Swapping residues in a minibinder against a FecR domain protein

The target is a FecR protein domain-containing protein from Roseobacteraceae.

Target sequence: MSLKQAIAIVVMTTMPSVVTAQAVGEALDVEQTATITRDGQENALQQGQSINLGDVIRTGSSGQVQLRFRDETKIAIGSSSELVIETILFDSSDTASNFTVNAVQGAFRFFSGNSDKSAYAIRTPNATMGIRGTVFDFTVSP

Starting binder sequence: EVIIEINFNDDDDDDVLFEIKIKTGKRRYRFVAPKSKDPKLRRYNFYKMKKQLQDVLDELKKKGLIDFDIFLDPEDDDD

This is the structural model for those sequences.
Amino acid sequence: MSLKQAIAIVVMTTMPSVVTAQAVGEALDVEQTATITRDGQENALQQGQSINLGDVIRTGSSGQVQLRFRDETKIAIGSSSELVIETILFDSSDTASNFTVNAVQGAFRFFSGNSDKSAYAIRTPNATMGIRGTVFDFTVSP
Amino acid sequence: EVIIEINFNDDDDDDVLFEIKIKTGKRRYRFVAPKSKDPKLRRYNFYKMKKQLQDVLDELKKKGLIDFDIFLDPEDDDD
């Protein structure tokens, strides 16, 4: 067996690099039942837990979650809700050039933080909401 | 796709307190609540704008074009 064949096999196996995702926020307050899905693994969401891109936050009928992001944006997630942390691109000053979340269903309150207001977008299954205000409430019923 | 922009303007010499823009396909809607120093007129302007906005949002929802509701408060009116 030549080392050349081992190198070819290594090339096939080296594609899975460890992707280190920097936390974009944290869970400030959690009322159960609330879960976080990361890399296909669903676990109970815990207070103080770091929030990464791609995370899916779900609440049950009694659940509530408050998230705080690095730019001081806050999102309150009501019961029976699902939120996906889609795209948040921070620059060197902890302000986002793009702050996009996907509100799949449920009830939400959005508190814009320190980023330019043109950076904020809330996607739903059928629509996109651009945010130019400081606080607003909405529900999504797909 | 429906795009909604929600603007709250409380610190300029603008005479507009709320502005909501909705874009759906080729149609564009604009809803405005003017500022006023008279709190009763300011509240009337807000609820008139909200009614017009809600009528359009209800129509879009019946057509299946949107899947959300928004809730707006006239936060300015604690006097």

All structures and effects described here come from prediction rather than measurement, and may not reflect real binding.

The first candidate is I66K, at a binder loop residue that only grazes the target's N126. Introducing it sharply lowers the binder's predicted affinity, so the starting design remains the running best. The variant cannot be placed on the target with confidence. So faint a contact doesn't explain the loss, though the isoleucine may support the binder's own fold in a way a charged lysine cannot.

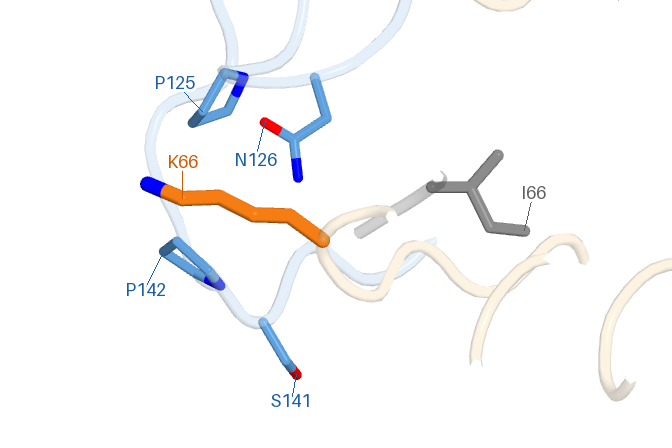
I66K laid onto the earlier pose, with the old side chain in gray, the new one in orange and target residues P125, N126, S141 and P142 in blue. Each close-up shows one of several predicted models, with close polar atoms joined by dashes; the text follows the consensus of the predictions, so the two can differ.

Next is F68H, in the binder's fourth strand, where the phenylalanine rests against the target's A127, M129 and V140. Set against the running best, its predicted binding is judged worse, and the swap is dropped. Again no reliable pose emerges. Those target residues form a greasy patch, which is probably a poor home for histidine's polar ring.

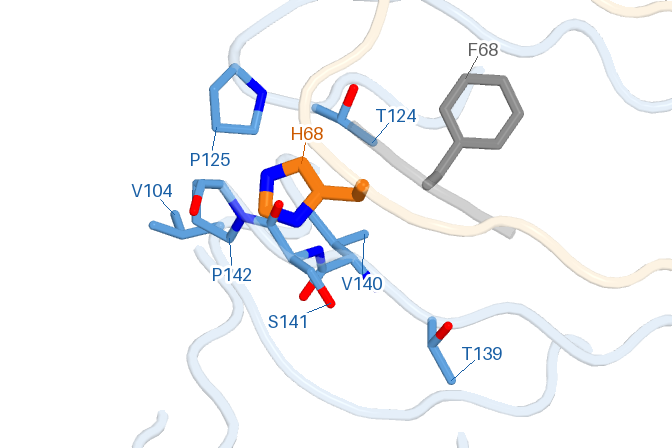
F68H laid onto the earlier pose, near target residues T124, P125, T139 and V140.

F68L replaces the same ring over the same patch. It is expected to improve binding greatly, and becomes the running best. The leucine lies against the target's T124, M129 and V140. The binder's first strand also gains backbone hydrogen bonds, from V2 to the target's N126 and from F8 to its R132, while binder F71 loses touch with target T139. My reading is that leucine keeps the patch covered with less bulk, letting the neighbouring strand pair along more of its length.

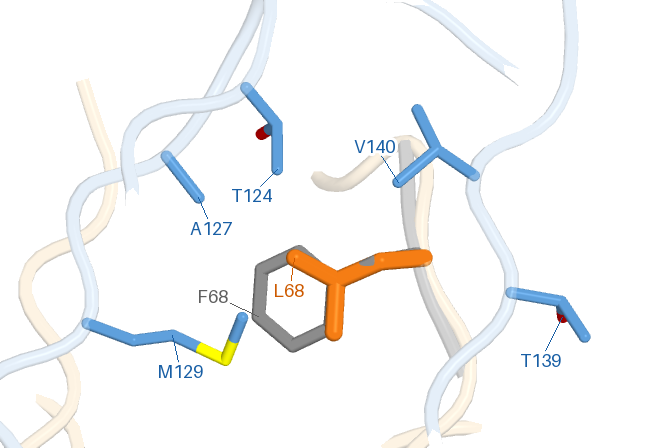
F68L with target residues T124, A127, M129, T139 and V140.

Now take F71N/D73I. Binder F71 makes a backbone hydrogen bond to the target's D137 and leans on it, while binder D73 just brushes the target's R109 and V135. If both swaps were made, binding would probably be improved, so both are carried forward. N71 keeps the contacts with D137, and I73 settles against the target's R109, V135 and F136. Covering that surface may help, as may removing a negative charge near D137, but neither swap is tested alone.

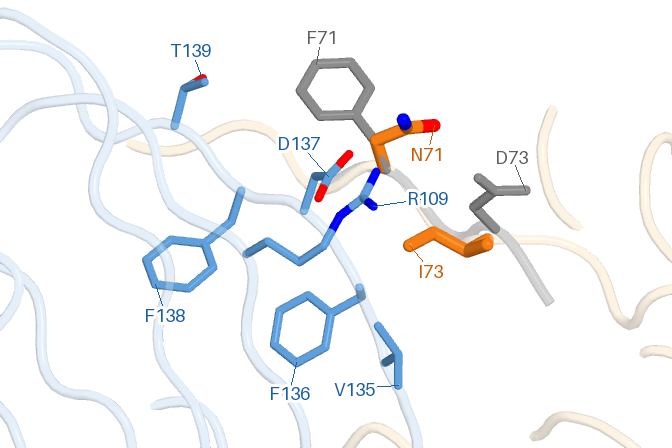
F71N/D73I with target residues R109, V135, F136 and D137.

E1M changes the binder's first residue, which hydrogen bonds to the target's T128. With it, the binder is predicted to grip the target about the same, and the running best stands. The methionine gives up the hydrogen bond and lies against the target's N126 and A127 instead, plausibly an even trade at the end of a chain.

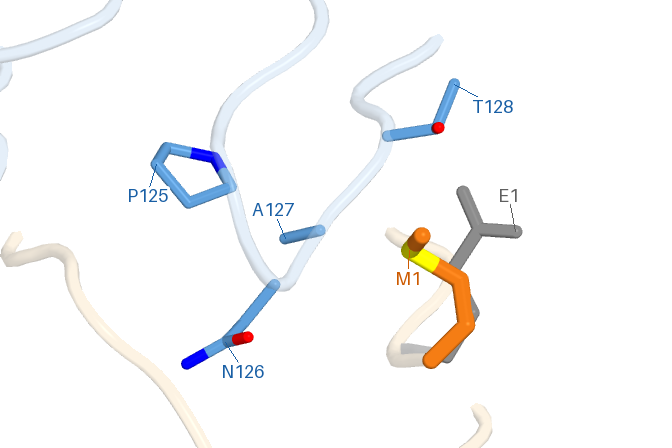
E1M with target residues N126, A127 and T128.

In I6Q/L68F, binder I6 starts out backbone-paired with the target's G130 and R132, its side chain against F136, and binder L68 sits on the target's T124, M129 and V140. In the presence of these swaps, modelled binding appears greatly diminished, and neither is kept. The pose shifts: Q6 has no lasting contact, and binder E19 now pairs with the target's R132. F68 still reaches its patch, but it has already fared much worse than leucine. A polar glutamine probably suits F136 poorly too, though its share of the loss is unknown.

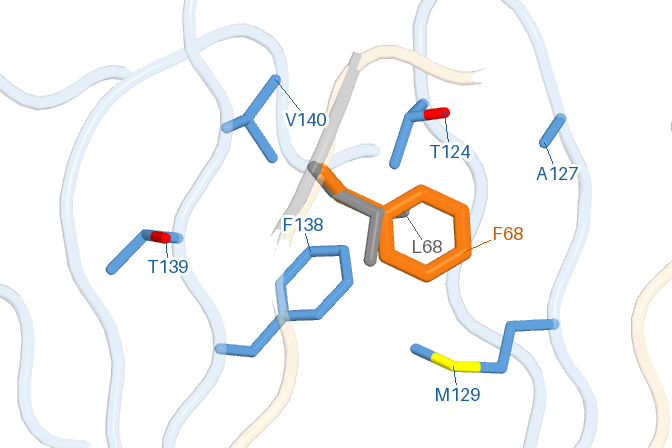
L68F with target residues T124, A127, M129 and V140.

N7E alters a first-strand binder residue that lies against the target's R132. Introducing it keeps the predicted affinity about where it is, and it is not adopted. You might hope for a salt bridge, but the glutamate simply rests against the arginine as the asparagine does. Water may blunt the attraction if the pair is exposed.

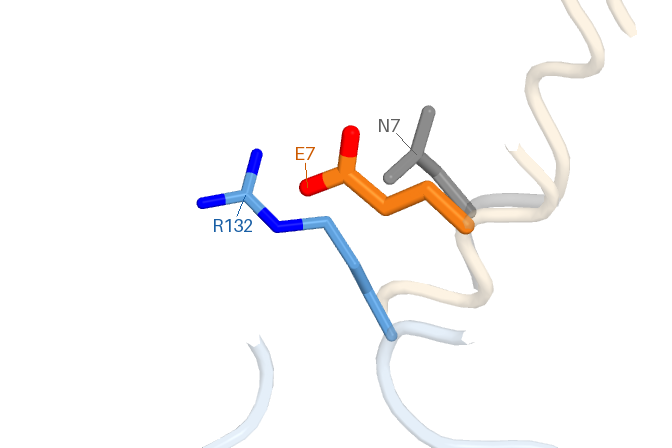
N7E beside the target's R132.

The next candidate is V2L/I6V/L65R/L68M. Binder V2 pairs with the backbone of the target's N126 and T128, and I6 with G130 and R132 while touching F136. Binder L65 skims the target's N126, and L68 covers T124, M129 and V140. Predicted binding is judged far worse than the running best, so the set is discarded. L2 loses the bond to N126, V6 touches M129 instead of F136, and R65 makes no stable contact. M68 keeps its patch and adds F138. Binder I70 also comes off the target's F136, so uncovering that ring is a plausible cost, though no single swap can be blamed.

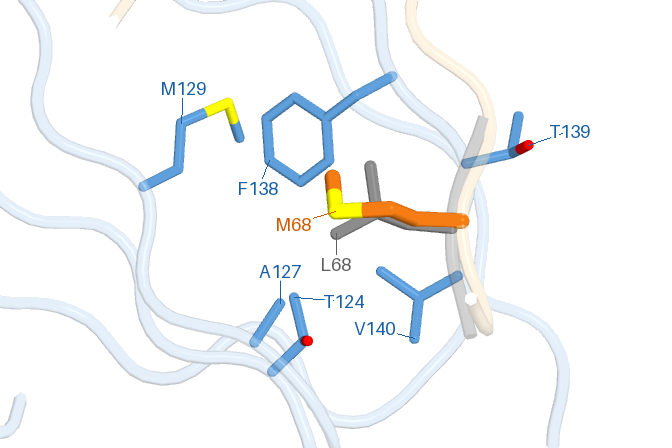
L68M with target residues T124, M129, F138 and V140.

I4L/L68R/D69S/I70L touches both contacting strands. Binder I4 pairs with the target's T128 and G130 and lies on M129, which binder L68 and I70 also cover, with I70 reaching F136. Binder D69 pairs with the target's T139. The combination is expected to weaken binding severely and is left behind. The binder takes a different pose, with L4 paired to the target's N126 and T128 and S69 to S141, so both strands have slid by two residues. R68 ends up by P125 and N126, and L70 on F138. Avoiding a buried charge at binder position 68 could drive that slip, but the swaps are not separated.

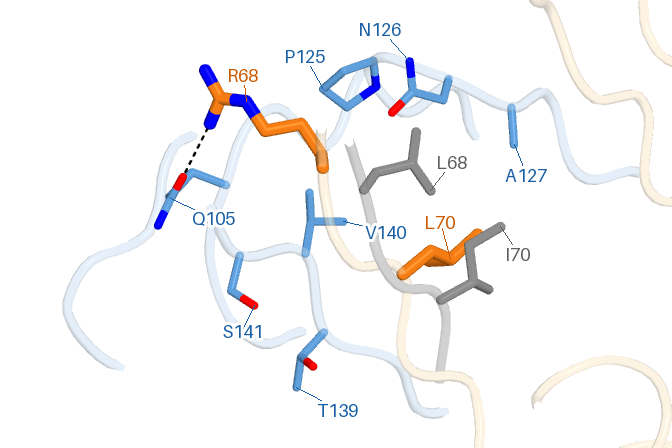
L68R and I70L, with the old binder laid onto the new pose, near target residues P125, N126, T139, V140 and S141.

Consider E1M/I3E/E5Q/D67T. Binder E1 hydrogen bonds to the target's T128, while I3 and E5 only graze T128 and G130. Binder D67 hydrogen bonds to the target's T124 and N126, touches P125 and pairs with the backbone of S141. If these swaps were made, binding would probably be improved, and this becomes the running best. M1 lies on the target's N126 and A127, and E3 and Q5 remain marginal. T67 hydrogen bonds to N126 and both pairs with and rests on S141, while binder L68 moves from T124 and V140 toward F138. Since E1M alone was neutral, D67T is a tempting explanation, but that is only an inference.

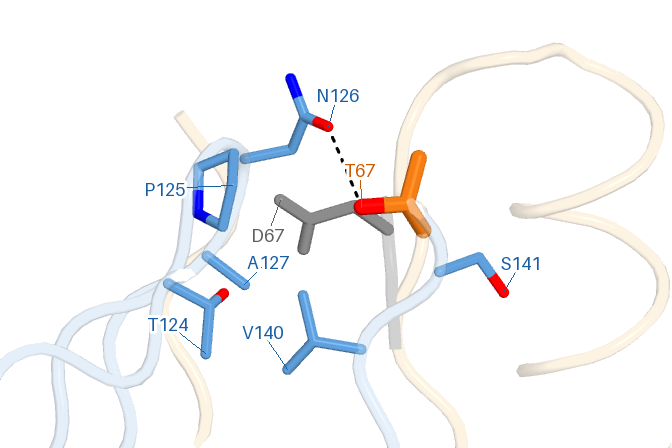
D67T with target residues T124, P125, N126 and S141.

N7E comes up again on this new background, where the binder's asparagine still leans on the target's R132. With it, the binder is predicted to hold the target about as well as before, so N7 stays. The glutamate makes the same contact, and once more an opposite charge alone seems to buy nothing.

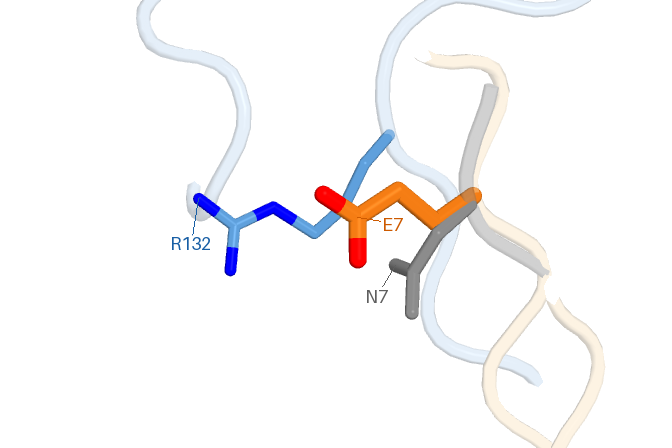
N7E next to target residue R132.

N7E/F8Y pairs that swap with one at binder F8, which makes a backbone hydrogen bond to the target's R132 and lies over G133 and T134. In the presence of both, modelled binding appears unaffected, and the running best is unchanged. E7 and Y8 reproduce the old contacts, and binder I6 picks up the target's I131. Tyrosine offers the same flat ring, and its hydroxyl apparently adds little.

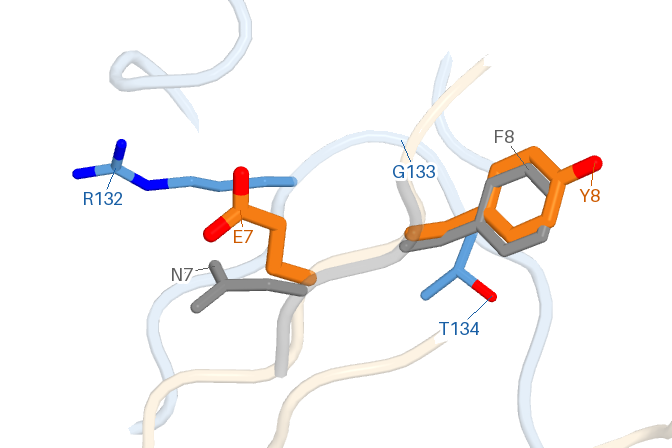
N7E/F8Y with target residues R132, G133 and T134.

In E3Y/F8R/I66V/I73H, binder E3 and I66 begin with faint contacts, to the target's T128 and to its N126 and A127 respectively. Binder F8 covers the target's G133 and T134, and I73 its R109, V135 and F136. Introducing the set leaves predicted affinity about level, and it is not taken up. Y3 now rests on T128, R8 keeps the backbone bond to R132 and the contact with T134, and V66 stays peripheral. H73 trades the isoleucine's contacts for a hydrogen bond to the target's D137. Gains and losses may cancel, or these positions may simply be tolerant.

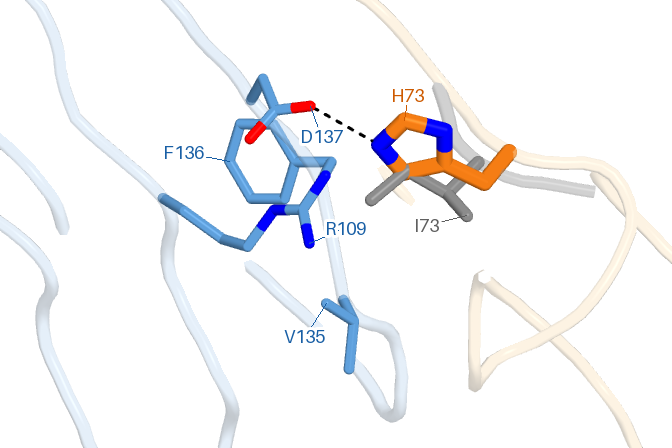
I73H with target residues R109, V135, F136 and D137.

P34L/E75Q changes a residue in the binder's third strand and one in a loop, neither in regular contact with the target. Its predicted binding is judged equivalent to the running best, which stays. L34 still makes no lasting contact and Q75 only skims the target's T134 and V135, so there is little at the interface to shift the result.

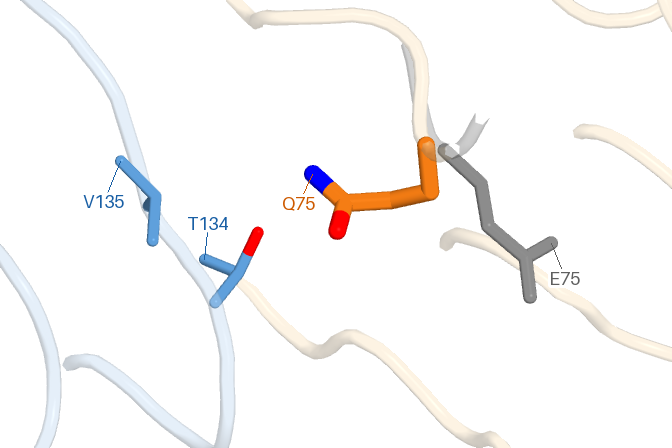
E75Q near target residues T134 and V135.

Next comes F8W/I70F/N71S/I73F. Binder F8 lies over the target's G133 and T134, I70 on M129 and F136, N71 against D137, and I73 on R109, V135 and F136. These swaps are expected to weaken binding and are not kept. W8 loses T134, F70 leaves M129 for F138 while keeping F136, and S71 retains only its backbone bond to D137. F73 holds the old contacts and adds D137. The larger rings may crowd the interface, or the lost hold on M129 may matter, but the causes can't be separated.

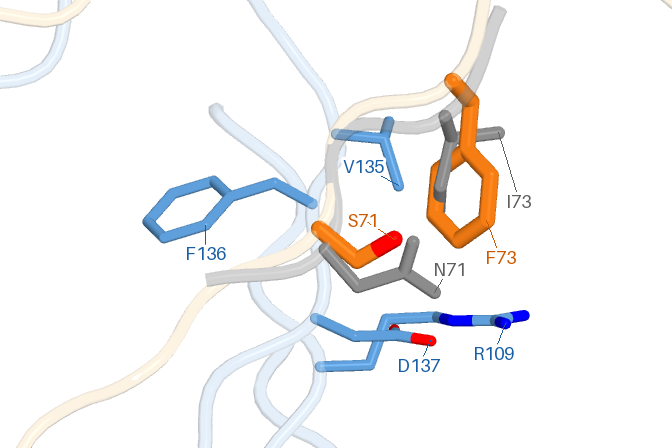
I73F and N71S with target residues R109, V135, F136 and D137.

L65Y sits in a binder loop, where the leucine is just within reach of the target's N126. If it were made, binding would probably be untouched, so the leucine remains. The tyrosine is equally marginal, which suggests extra bulk here finds nothing to hold.

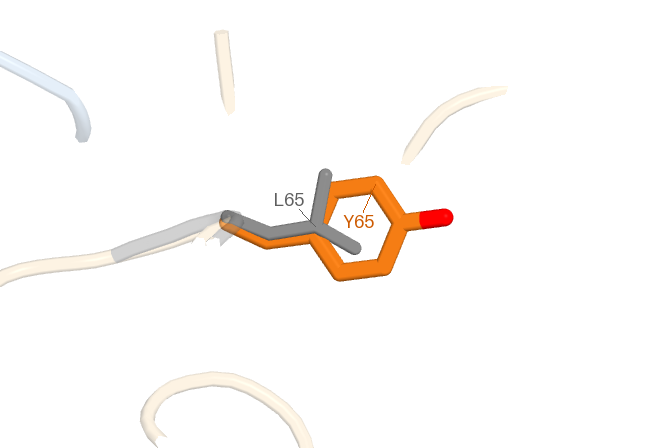
L65Y, with no target residue close enough to be drawn.

M1G/Q5E/F8Y/D15P involves binder M1, which lies on the target's N126 and A127, and Q5, which grazes G130. Binder F8 covers the target's G133 and T134, and D15 has no consistent contact. With these swaps, the binder is predicted to grip about the same, and the running best is retained. G1 keeps only a trace of contact with N126, while E5, Y8 and P15 behave like their predecessors. This again suggests that the binder's first side chain matters little.

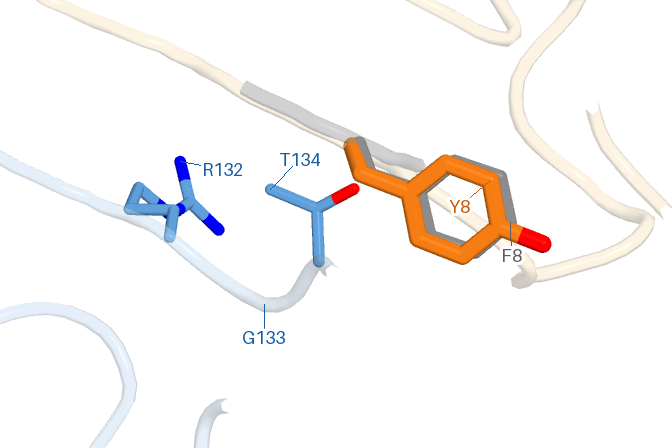
F8Y with target residues R132, G133 and T134.

The overall best design is therefore E1M/I3E/E5Q/D67T/F68L/F71N/D73I. It is predicted to bind far better than the start, with a confidently modelled interface.

Final binder sequence: MVEIQINFNDDDDDDVLFEIKIKTGKRRYRFVAPKSKDPKLRRYNFYKMKKQLQDVLDELKKKGLITLDINLIPEDDDD

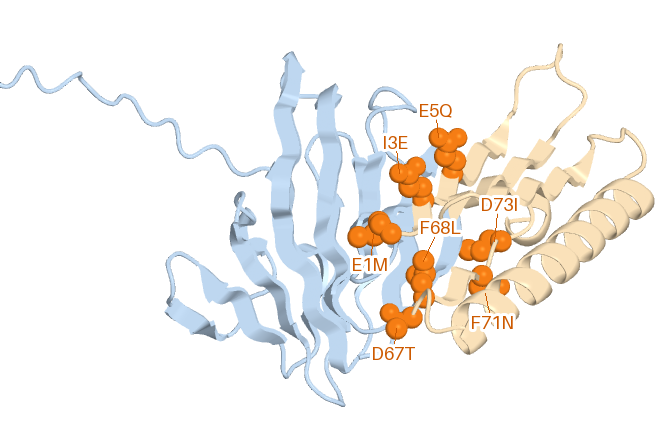
The whole final complex, with the target in pale blue, the binder in pale orange and the side chains that differ from the start as orange spheres.

For this target, the predictions favor a binder that pairs with two stretches of backbone. Binder residues 2, 4, 6 and 8 run along the target's N126 to R132, and residues 67, 69 and 71 along S141, T139 and D137. Between them, the target's M129, F136 and F138 are best covered by medium aliphatic side chains. Leucine at binder position 68 has the clearest support, and the isoleucines at 4, 6 and 70 look worth keeping, although they were only changed in combinations. Threonine at 67, asparagine at 71 and isoleucine at 73 belong to improved sets, with histidine apparently workable at 73. Binder positions 1, 3, 5, 7 and 8 look more forgiving.

The predictions argue against phenylalanine or histidine at binder position 68 and lysine at 66. More tentatively, they disfavor polar, charged or bulkier side chains over the target's hydrophobic strip, and swaps that uncover F136 or slide the strands out of register.